# Side-chain changes in a minibinder for SCY1-like protein 2

The target is SCY1-like protein 2 from Araneoidea.

Target sequence: MQIKFFMEPAVHALQYLDVIQMKDSTHKSHFYHSLQGTLFSIPKKLWFQHVLPSLKTELQSPEVLAAALQPLLFMIEESTVEEYQNEILPVFRTVFSMPKSVQATVTLLENLDIIMKKTPKSDIKADVLPMLYSAFESTTPQIQVTKSY

Starting binder: MKKLEKGVELLFKFFKEEIKSDKEKKKFDEAIEEVKEILKDEYSEDKIEILIKLLKKAAKLAKKV

This is the structural model for those sequences.
Amino acid sequence: MQIKFFMEPAVHALQYLDVIQMKDSTHKSHFYHSLQGTLFSIPKKLWFQHVLPSLKTELQSPEVLAAALQPLLFMIEESTVEEYQNEILPVFRTVFSMPKSVQATVTLLENLDIIMKKTPKSDIKADVLPMLYSAFESTTPQIQVTKSY
Amino acid sequence: MKKLEKGVELLFKFFKEEIKSDKEKKKFDEAIEEVKEILKDEYSEDKIEILIKLLKKAAKLAKKV
Repeated sequence: MQIKFFMEPAVHALQYLDVIQMKDSTHKSHFYHSLQGTLFSIPKKLWFQHVLPSLKTELQSPEVLAAALQPLLFMIEESTVEEYQNEILPVFRTVFSMPKSVQATVTLLENLDIIMKKTPKSDIKADVLPMLYSAFESTTPQIQVTKSY
Repeated sequence: MKKLEKGVELLFKFFKEEIKSDKEKKKFDEAIEEVKEILKDEYSEDKIEILIKLLKKAAKLAKKV
């Protein structure tokens, strides 16, 4: 048996997350889109112990929320229901009250089947649906909606 | 595009379960057809905005339950 310590991309991603708060929004968005591919290389234990805590603070920034949702939703898809409800859902709940751009709203809709499959039905009605109603009311087009990555 | 269509269909399923009035269900079905027409076309910022407005309209029908 060989246990890989950290693959080179995984180490770079974790180091980047340590200083993510010092990066501008364009570099953060690029990183978050590339992070999805790198998460395959990061052990799940570190998703919950390192990646999620770093993402939690970033998910509070409306400017980067749409991009930060991508790795969050990937982790939701690849986690068990128990892992989602215990580790990820508390972080995801902090997003529910945030202002949502058109891009963030579309991203949530694109992944709604995963969210509804793994979220308890009572939480869907109490939290997820009201969050979507609010997003539809408050959605504002962003000047960079069409920006290529 | 398939992911967005799937998500919207799932959302409509939940919304429709909350609607009790046959009259409001009919209005909801009309809104669904408008959304389906939007989703057939290529995405543009204008069409995404129209989609959001239609989803807002559908959500209001569901909340009246």

All structures and effects of sequence changes described here are computed predictions, not measurements.

## Candidate 1: G7D and K60M

Binder Gly7, in helix 1, grazes target Leu109 and Leu112, while Lys60, in helix 3, brushes target Glu137. Versus the starting design, the pair is predicted to bind far worse. No reliable pose emerges; Asp7 may be repelled by target Glu110 and Asp113.

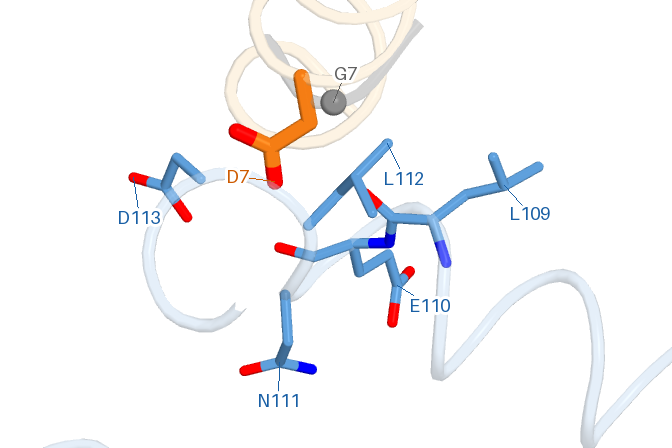
G7D overlaid on the earlier pose near target Leu109 and Asp113, with the old residue gray, the new orange and the target blue. Only one of the repeated predictions is pictured each time, with dashes for its possible hydrogen bonds; the discussion ignores those that don't recur across predictions.

## Candidate 2: L4I and F14Y

Binder Leu4 rests on target Val106, Leu109 and Glu110, and Phe14 on target Met116, Ile124 and Leu129. Predicted binding afterward is on par with the working design's, and neither substitution is kept. Ile4 retains only Glu110, while Tyr14 preserves the ring's contacts. New contacts elsewhere may offset the loss.

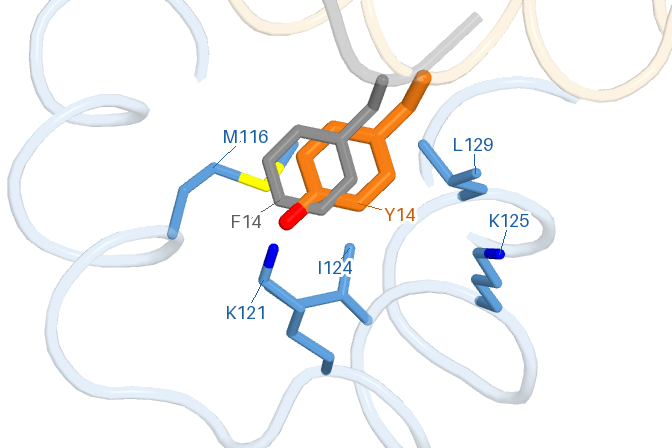
F14Y beside target Met116, Ile124 and Leu129.

## Candidate 3: K3R and K56E

Binder Lys3 lies against target Glu110, and Lys56 forms a salt bridge with target Glu137. Against the working design, this pair likely loses heavily on binding. The binder cannot be placed with confidence. Charge reversal opposite Glu137 is the likelier culprit, since K3R stays positive.

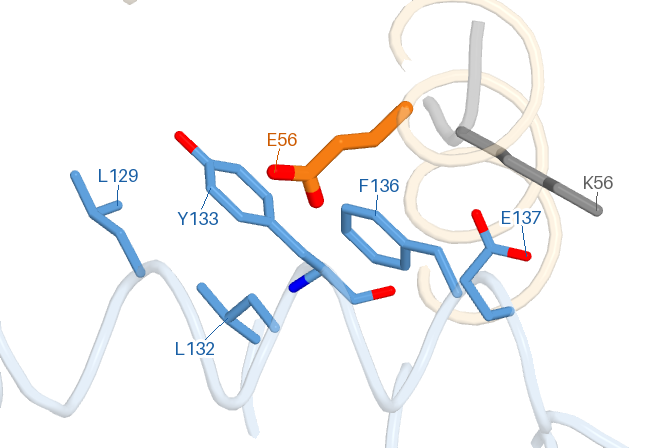
K56E overlaid on the earlier pose near target Phe136 and Glu137.

## Candidate 4: I52Y and K60N

Binder Ile52 packs against target Phe136 and Thr139, while Lys60 skims target Glu137. The modelled association is disfavored relative to the working design. Tyr52 reaches target Val102, Thr105, Phe136 and Pro141 and hydrogen-bonds to the Ala135 backbone; Asn60 still skims Glu137. These contacts do not explain the decline.

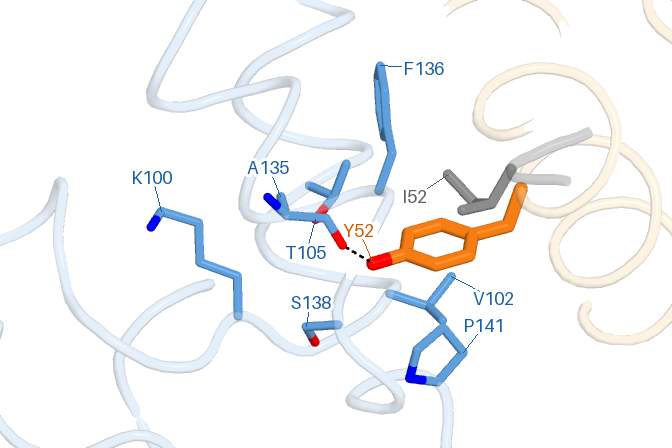
I52Y among target Val102, Thr105, Ala135, Phe136 and Pro141.

## Candidate 5: F14Y, E49L and V65N

Binder Phe14 covers target Met116, Ile124 and Leu129; Glu49 and the terminal Val65 have no stable partners. The predicted hold on the target tightens, and this becomes the working design. Tyr14 keeps the same neighbors, Leu49 grazes target Val102, and Asn65 stays free. Binder Leu10 gains target Leu112 and Met116, so broader nonpolar packing may be responsible.

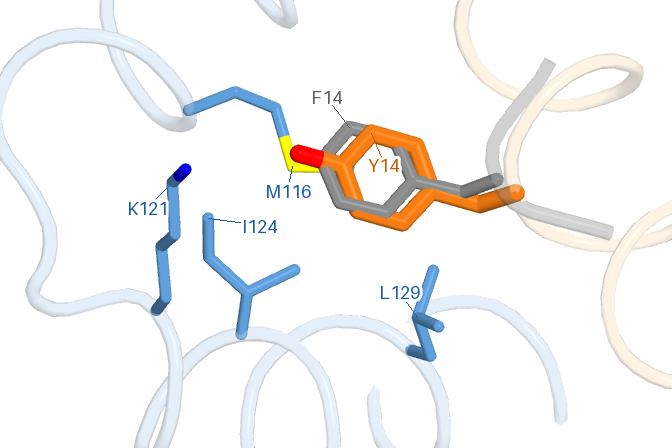
F14Y with target Met116, Ile124 and Leu129.

## Candidate 6: G7L, L11M and I52G

Binder Gly7 lightly meets target Leu109 and Leu112, Leu11 contacts target Leu112 and Phe136, and Ile52 contacts target Thr105, Phe136 and Thr139. Predicted binding is much weaker than the working design's, with no dependable pose. Leucine may crowd position 7, while glycine removes packing at 52 and could destabilize helix 3.

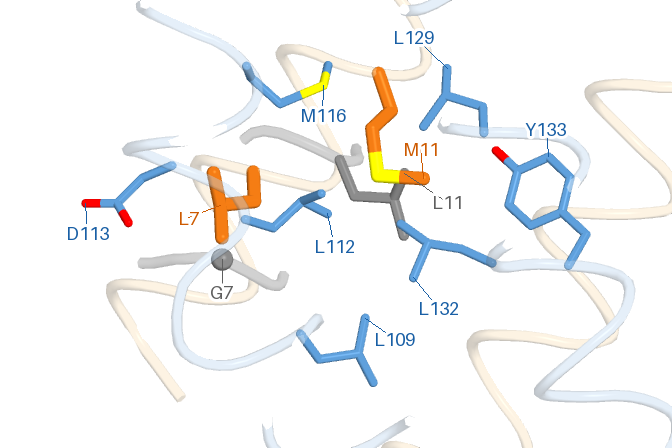
L11M and G7L near target Leu109, Leu112 and Leu132.

## Candidate 7: G7N and L10M

Binder Gly7 still only grazes target Leu109 and Leu112, while Leu10 lies on target Leu112, Asp113 and Met116. Versus the working design, the pair is predicted to bind better, and both are carried forward. Asn7 hydrogen-bonds to target Asp113 and the backbone of Leu109 and Glu110, and packs against Leu112 and Asp113. Met10 keeps only Leu112. The amide's new network is the plausible source of the gain, though it is not tested alone.

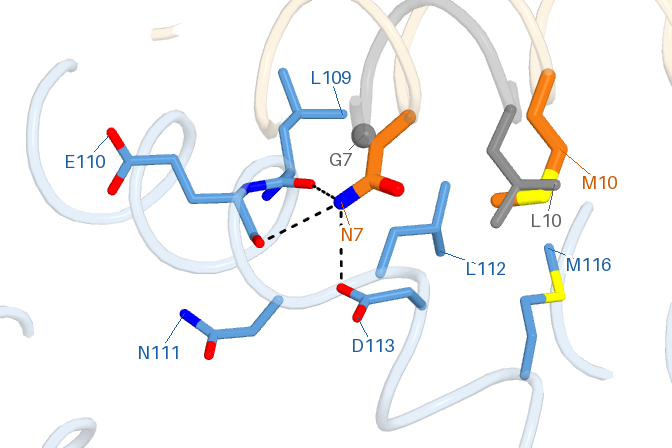
G7N and L10M beside target Leu109, Glu110, Leu112 and Asp113.

## Candidate 8: F15R and I52L

Binder Phe15 sits against target Leu129 and Phe136, and Ile52 against target Thr105 and Thr139. Computed binding falls far below the working design's. Arg15 packs against and hydrogen-bonds to target Tyr133, Leu52 trades Thr105 for Val102, and binder Leu11 loses target Leu112 and Leu132. A charge at 15 probably disturbs this hydrophobic patch.

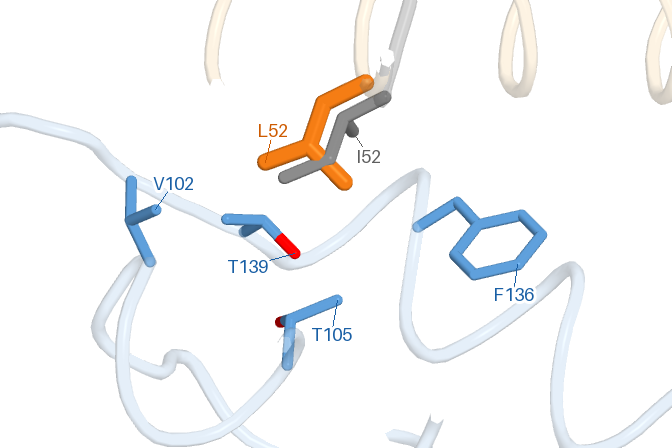
I52L near target Val102, Thr105 and Thr139.

## Candidate 9: F15L, E18D and L49G

Binder Phe15 contacts target Leu129 and Phe136, Glu18 packs and pairs with target Lys125, and Leu49 meets target Pro141. Against the working design, the trio likely loses on binding. Leu15 exchanges Phe136 for Tyr133, Asp18 keeps only the salt bridge, and Gly49 has no lasting contact. All three are smaller, suggesting that lost packing is the cost.

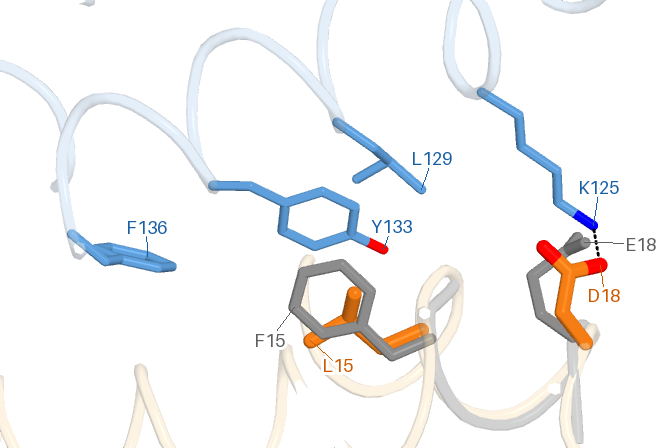
F15L and E18D near target Lys125, Leu129 and Tyr133.

## Candidate 10: L11V and A59P

Binder Leu11 nestles among target Leu112, Leu132 and Phe136, and Ala59 touches target Tyr133. The predicted association is less favorable than the working design's. Val11 only just reaches the two leucines and appears too short. Pro59 keeps Tyr133 but may strain helix 3.

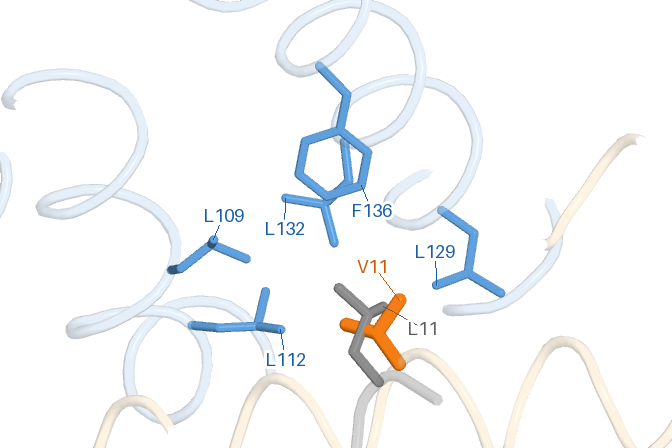
L11V facing target Leu112, Leu132 and Phe136.

## Candidate 11: N7L and L55R

Binder Asn7 hydrogen-bonds to target Leu109, Glu110 and Asp113, while Leu55 packs against target Leu109 and Phe136. The modelled hold becomes far looser, and no credible pose is found. Leu7 cannot make the amide's bonds, and Arg55 would bring charge into a nonpolar site; either could account for it.

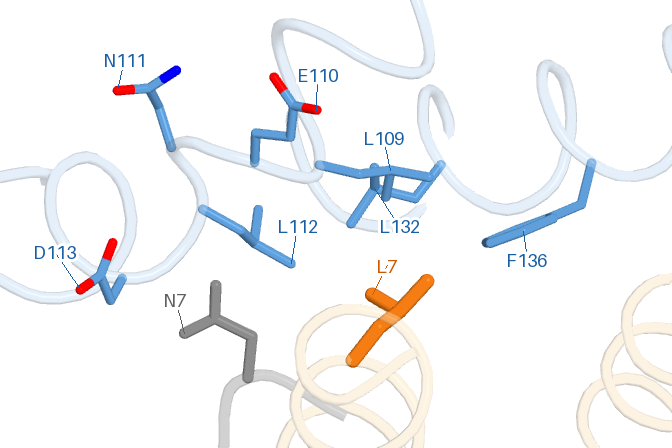
N7L near target Leu109, Glu110 and Asp113.

## Candidate 12: N7H, L49M and A59E

Binder Asn7 bonds to target Leu109, Glu110 and Asp113, Leu49 touches target Pro141, and Ala59 touches target Tyr133. Compared with the working design, expected binding is much weaker. With the pose unresolved, one can only suggest that histidine's ring fits poorly or that Glu59 is unwelcome near target Glu137.

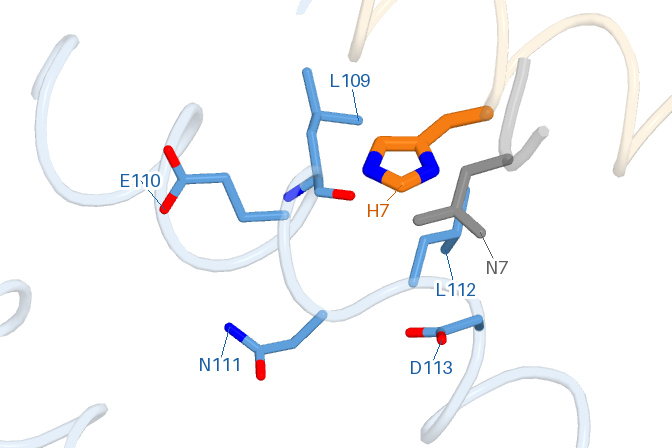
N7H near target Leu109, Glu110 and Asp113.

## Candidate 13: M1Q and L11F

Binder Met1 has no regular partner, whereas Leu11 contacts target Leu112, Leu132 and Phe136. Versus the working design, the pair is predicted to bind far worse. Gln1 brushes target Glu110, and Phe11 keeps all of leucine's neighbors. The contacts offer no explanation, though the ring may be too bulky.

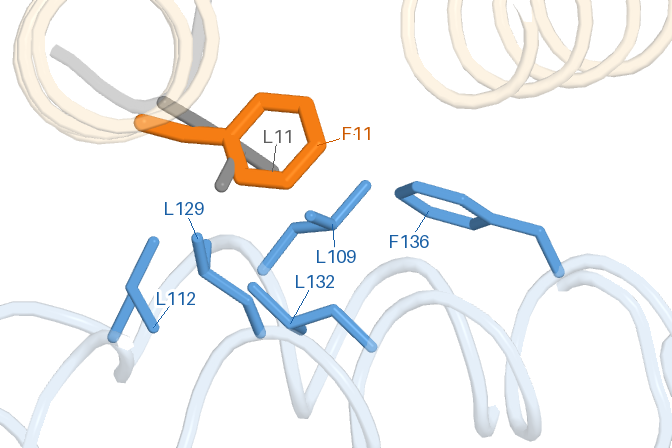
L11F among target Leu112, Leu132 and Phe136.

## Candidate 14: N7Y, E18R and I48H

Binder Asn7 makes its bonds around target Asp113, Glu18 pairs with target Lys125, and Ile48 rests on target Val102. Predicted binding afterward is far poorer than the working design's, and the pose is uncertain. Tyr7 may be too large, Arg18 would repel Lys125, and His48 adds polarity to a nonpolar contact.

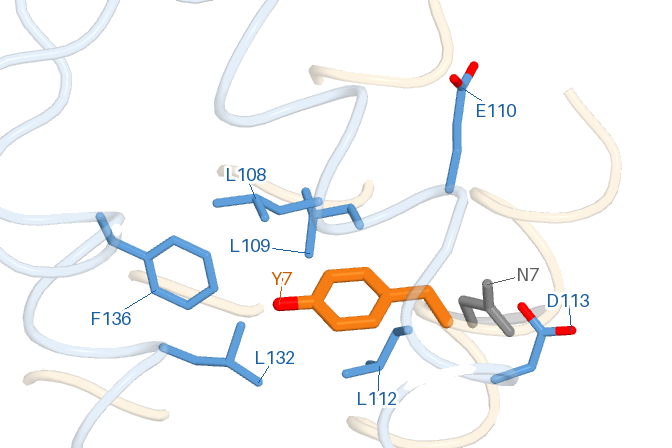
N7Y overlaid on the earlier pose near target Leu109, Leu112 and Asp113.

## Candidate 15: N7S and K60R

Binder Asn7 bonds to target Leu109, Glu110 and Asp113, and Lys60 now leans on target Tyr133. Against the working design, the pair likely loses by a wide margin. Ser7 retains only the Leu109 backbone bond. Arg60 gains a salt bridge to target Glu137, but binder Glu17 loses one to target Lys125. Serine seems too short to reproduce the amide's network.

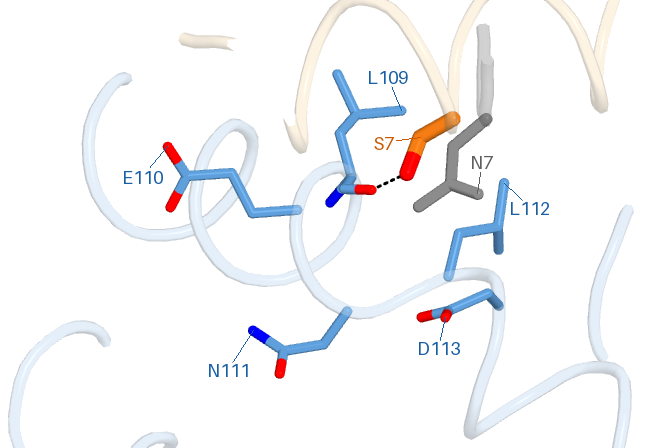
N7S beside target Leu109, Glu110 and Asp113.

## Candidate 16: K3L and E45K

Binder Lys3 lies along target Glu110, while Glu45 grazes target Val102 and Pro141. The computed association is disfavored relative to the working design. Leu3 scarcely reaches target Glu110 and Asp113, and Lys45 has no stable contact. Removing a positive charge beside those acids is a plausible cause.

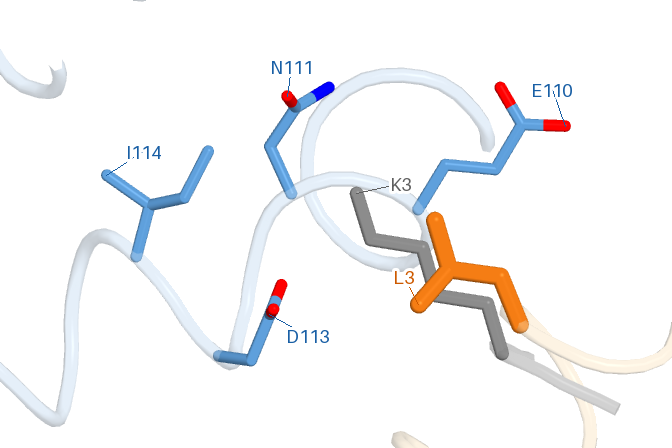
K3L near target Glu110 and Asp113.

## Candidate 17: V8L, I48V and L55F

Binder Val8 has no steady partner, Ile48 contacts target Val102, and Leu55 contacts target Leu109 and Phe136. The predicted hold loosens greatly. Leu8 picks up Leu109 as Phe55 gives it up, and Val48 touches both Val102 and Val106. Two larger side chains may crowd the interface, but the contacts leave the cause unclear.

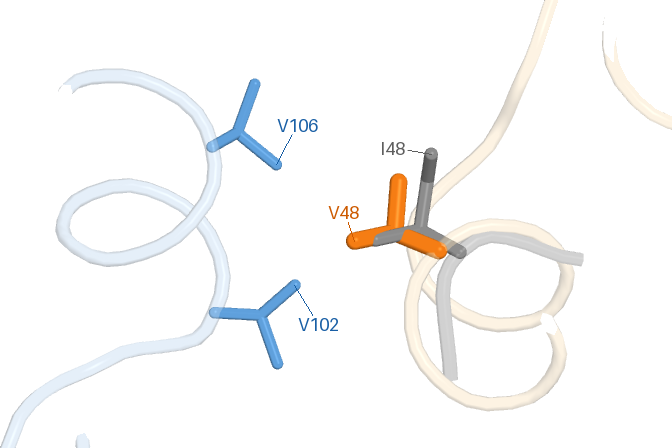
I48V beside target Val102 and Val106.

## Candidate 18: I48L and A58M

Binder Ile48 rests on target Val102, and Ala58 makes no lasting contact. Predicted binding is stronger than the working design's, so both substitutions are kept. Leu48 shifts to target Val106 and binder Glu45 takes up Val102, while Met58 stays clear of the target. Better seating of helix 3 may explain the gain, helped perhaps by leucine's greater helix propensity.

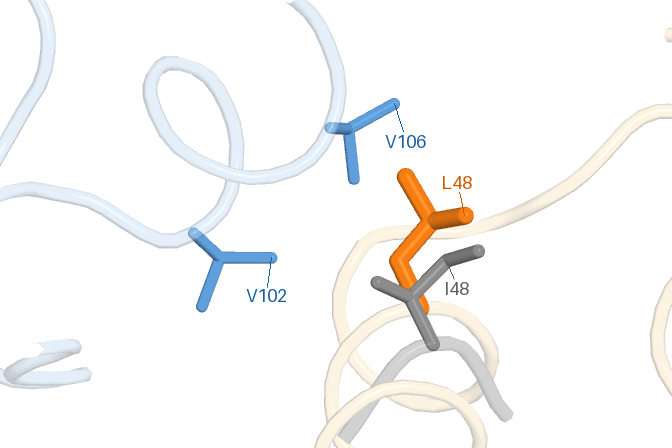
I48L beside target Val102 and Val106.

## Candidate 19: E18D and L55D

Binder Glu18 pairs with target Lys125, and Leu55 packs against target Leu109 and Phe136. Versus the working design, the pair is predicted to bind far worse, leaving no trustworthy pose. Asp18 kept its salt bridge in candidate 9, so burying a carboxylate at 55 is the stronger suspect.

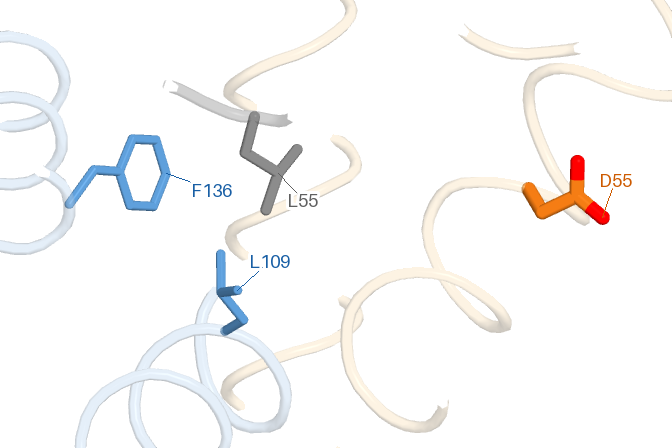
L55D overlaid on the earlier pose near target Leu109 and Phe136.

## The final design

Candidate 18 is best overall, carrying G7N, L10M, F14Y, I48L, E49L, A58M and V65N. Its interface is confidently modelled, and it is predicted to bind far better than the starting design.

Final binder: MKKLEKNVEMLFKYFKEEIKSDKEKKKFDEAIEEVKEILKDEYSEDKLLILIKLLKKMAKLAKKN

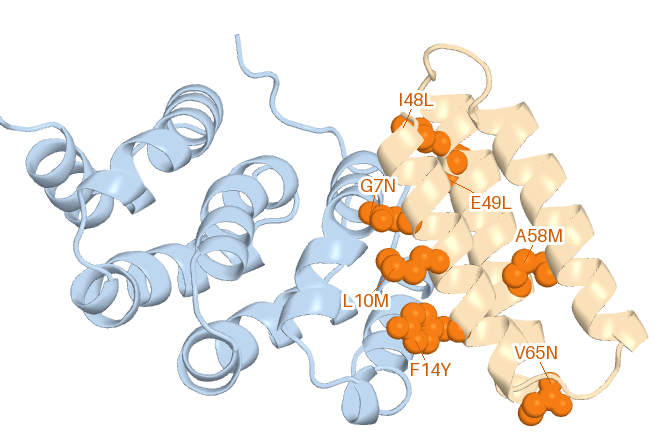
The final complex, with the target pale blue, the binder pale orange and side chains that differ from the start as orange spheres.

## What the predictions favor

The predictions favor well-fitted hydrophobic side chains on binder helices 1 and 3, though most substitutions were tested only in combination. Leucines at 11 and 55 cover target Leu109, Leu112, Leu132 and Phe136. Aromatic rings suit position 14, against target Met116, Ile124 and Leu129, and position 15, against target Leu129 and Tyr133. Binder Met10 adds packing on target Leu112 and Met116, while Leu48, Leu49 and Ile52 cover target Val106, Pro141 and the Thr105–Thr139 patch, respectively.

Among polar contacts, the predictions favor asparagine at binder position 7, bonding to the target backbone and Asp113. They also favor lysines at 3 and 56 near target Asp113 and Glu137, and glutamates at 17 and 18 facing target Lys125.

The changes to avoid are those seen in weaker predicted binders: replacing Asn7, Leu11 or Ile52, putting charge at 15 or 55, and reversing the charge at 18 or 56. Extra contacts alone do not ensure a better prediction.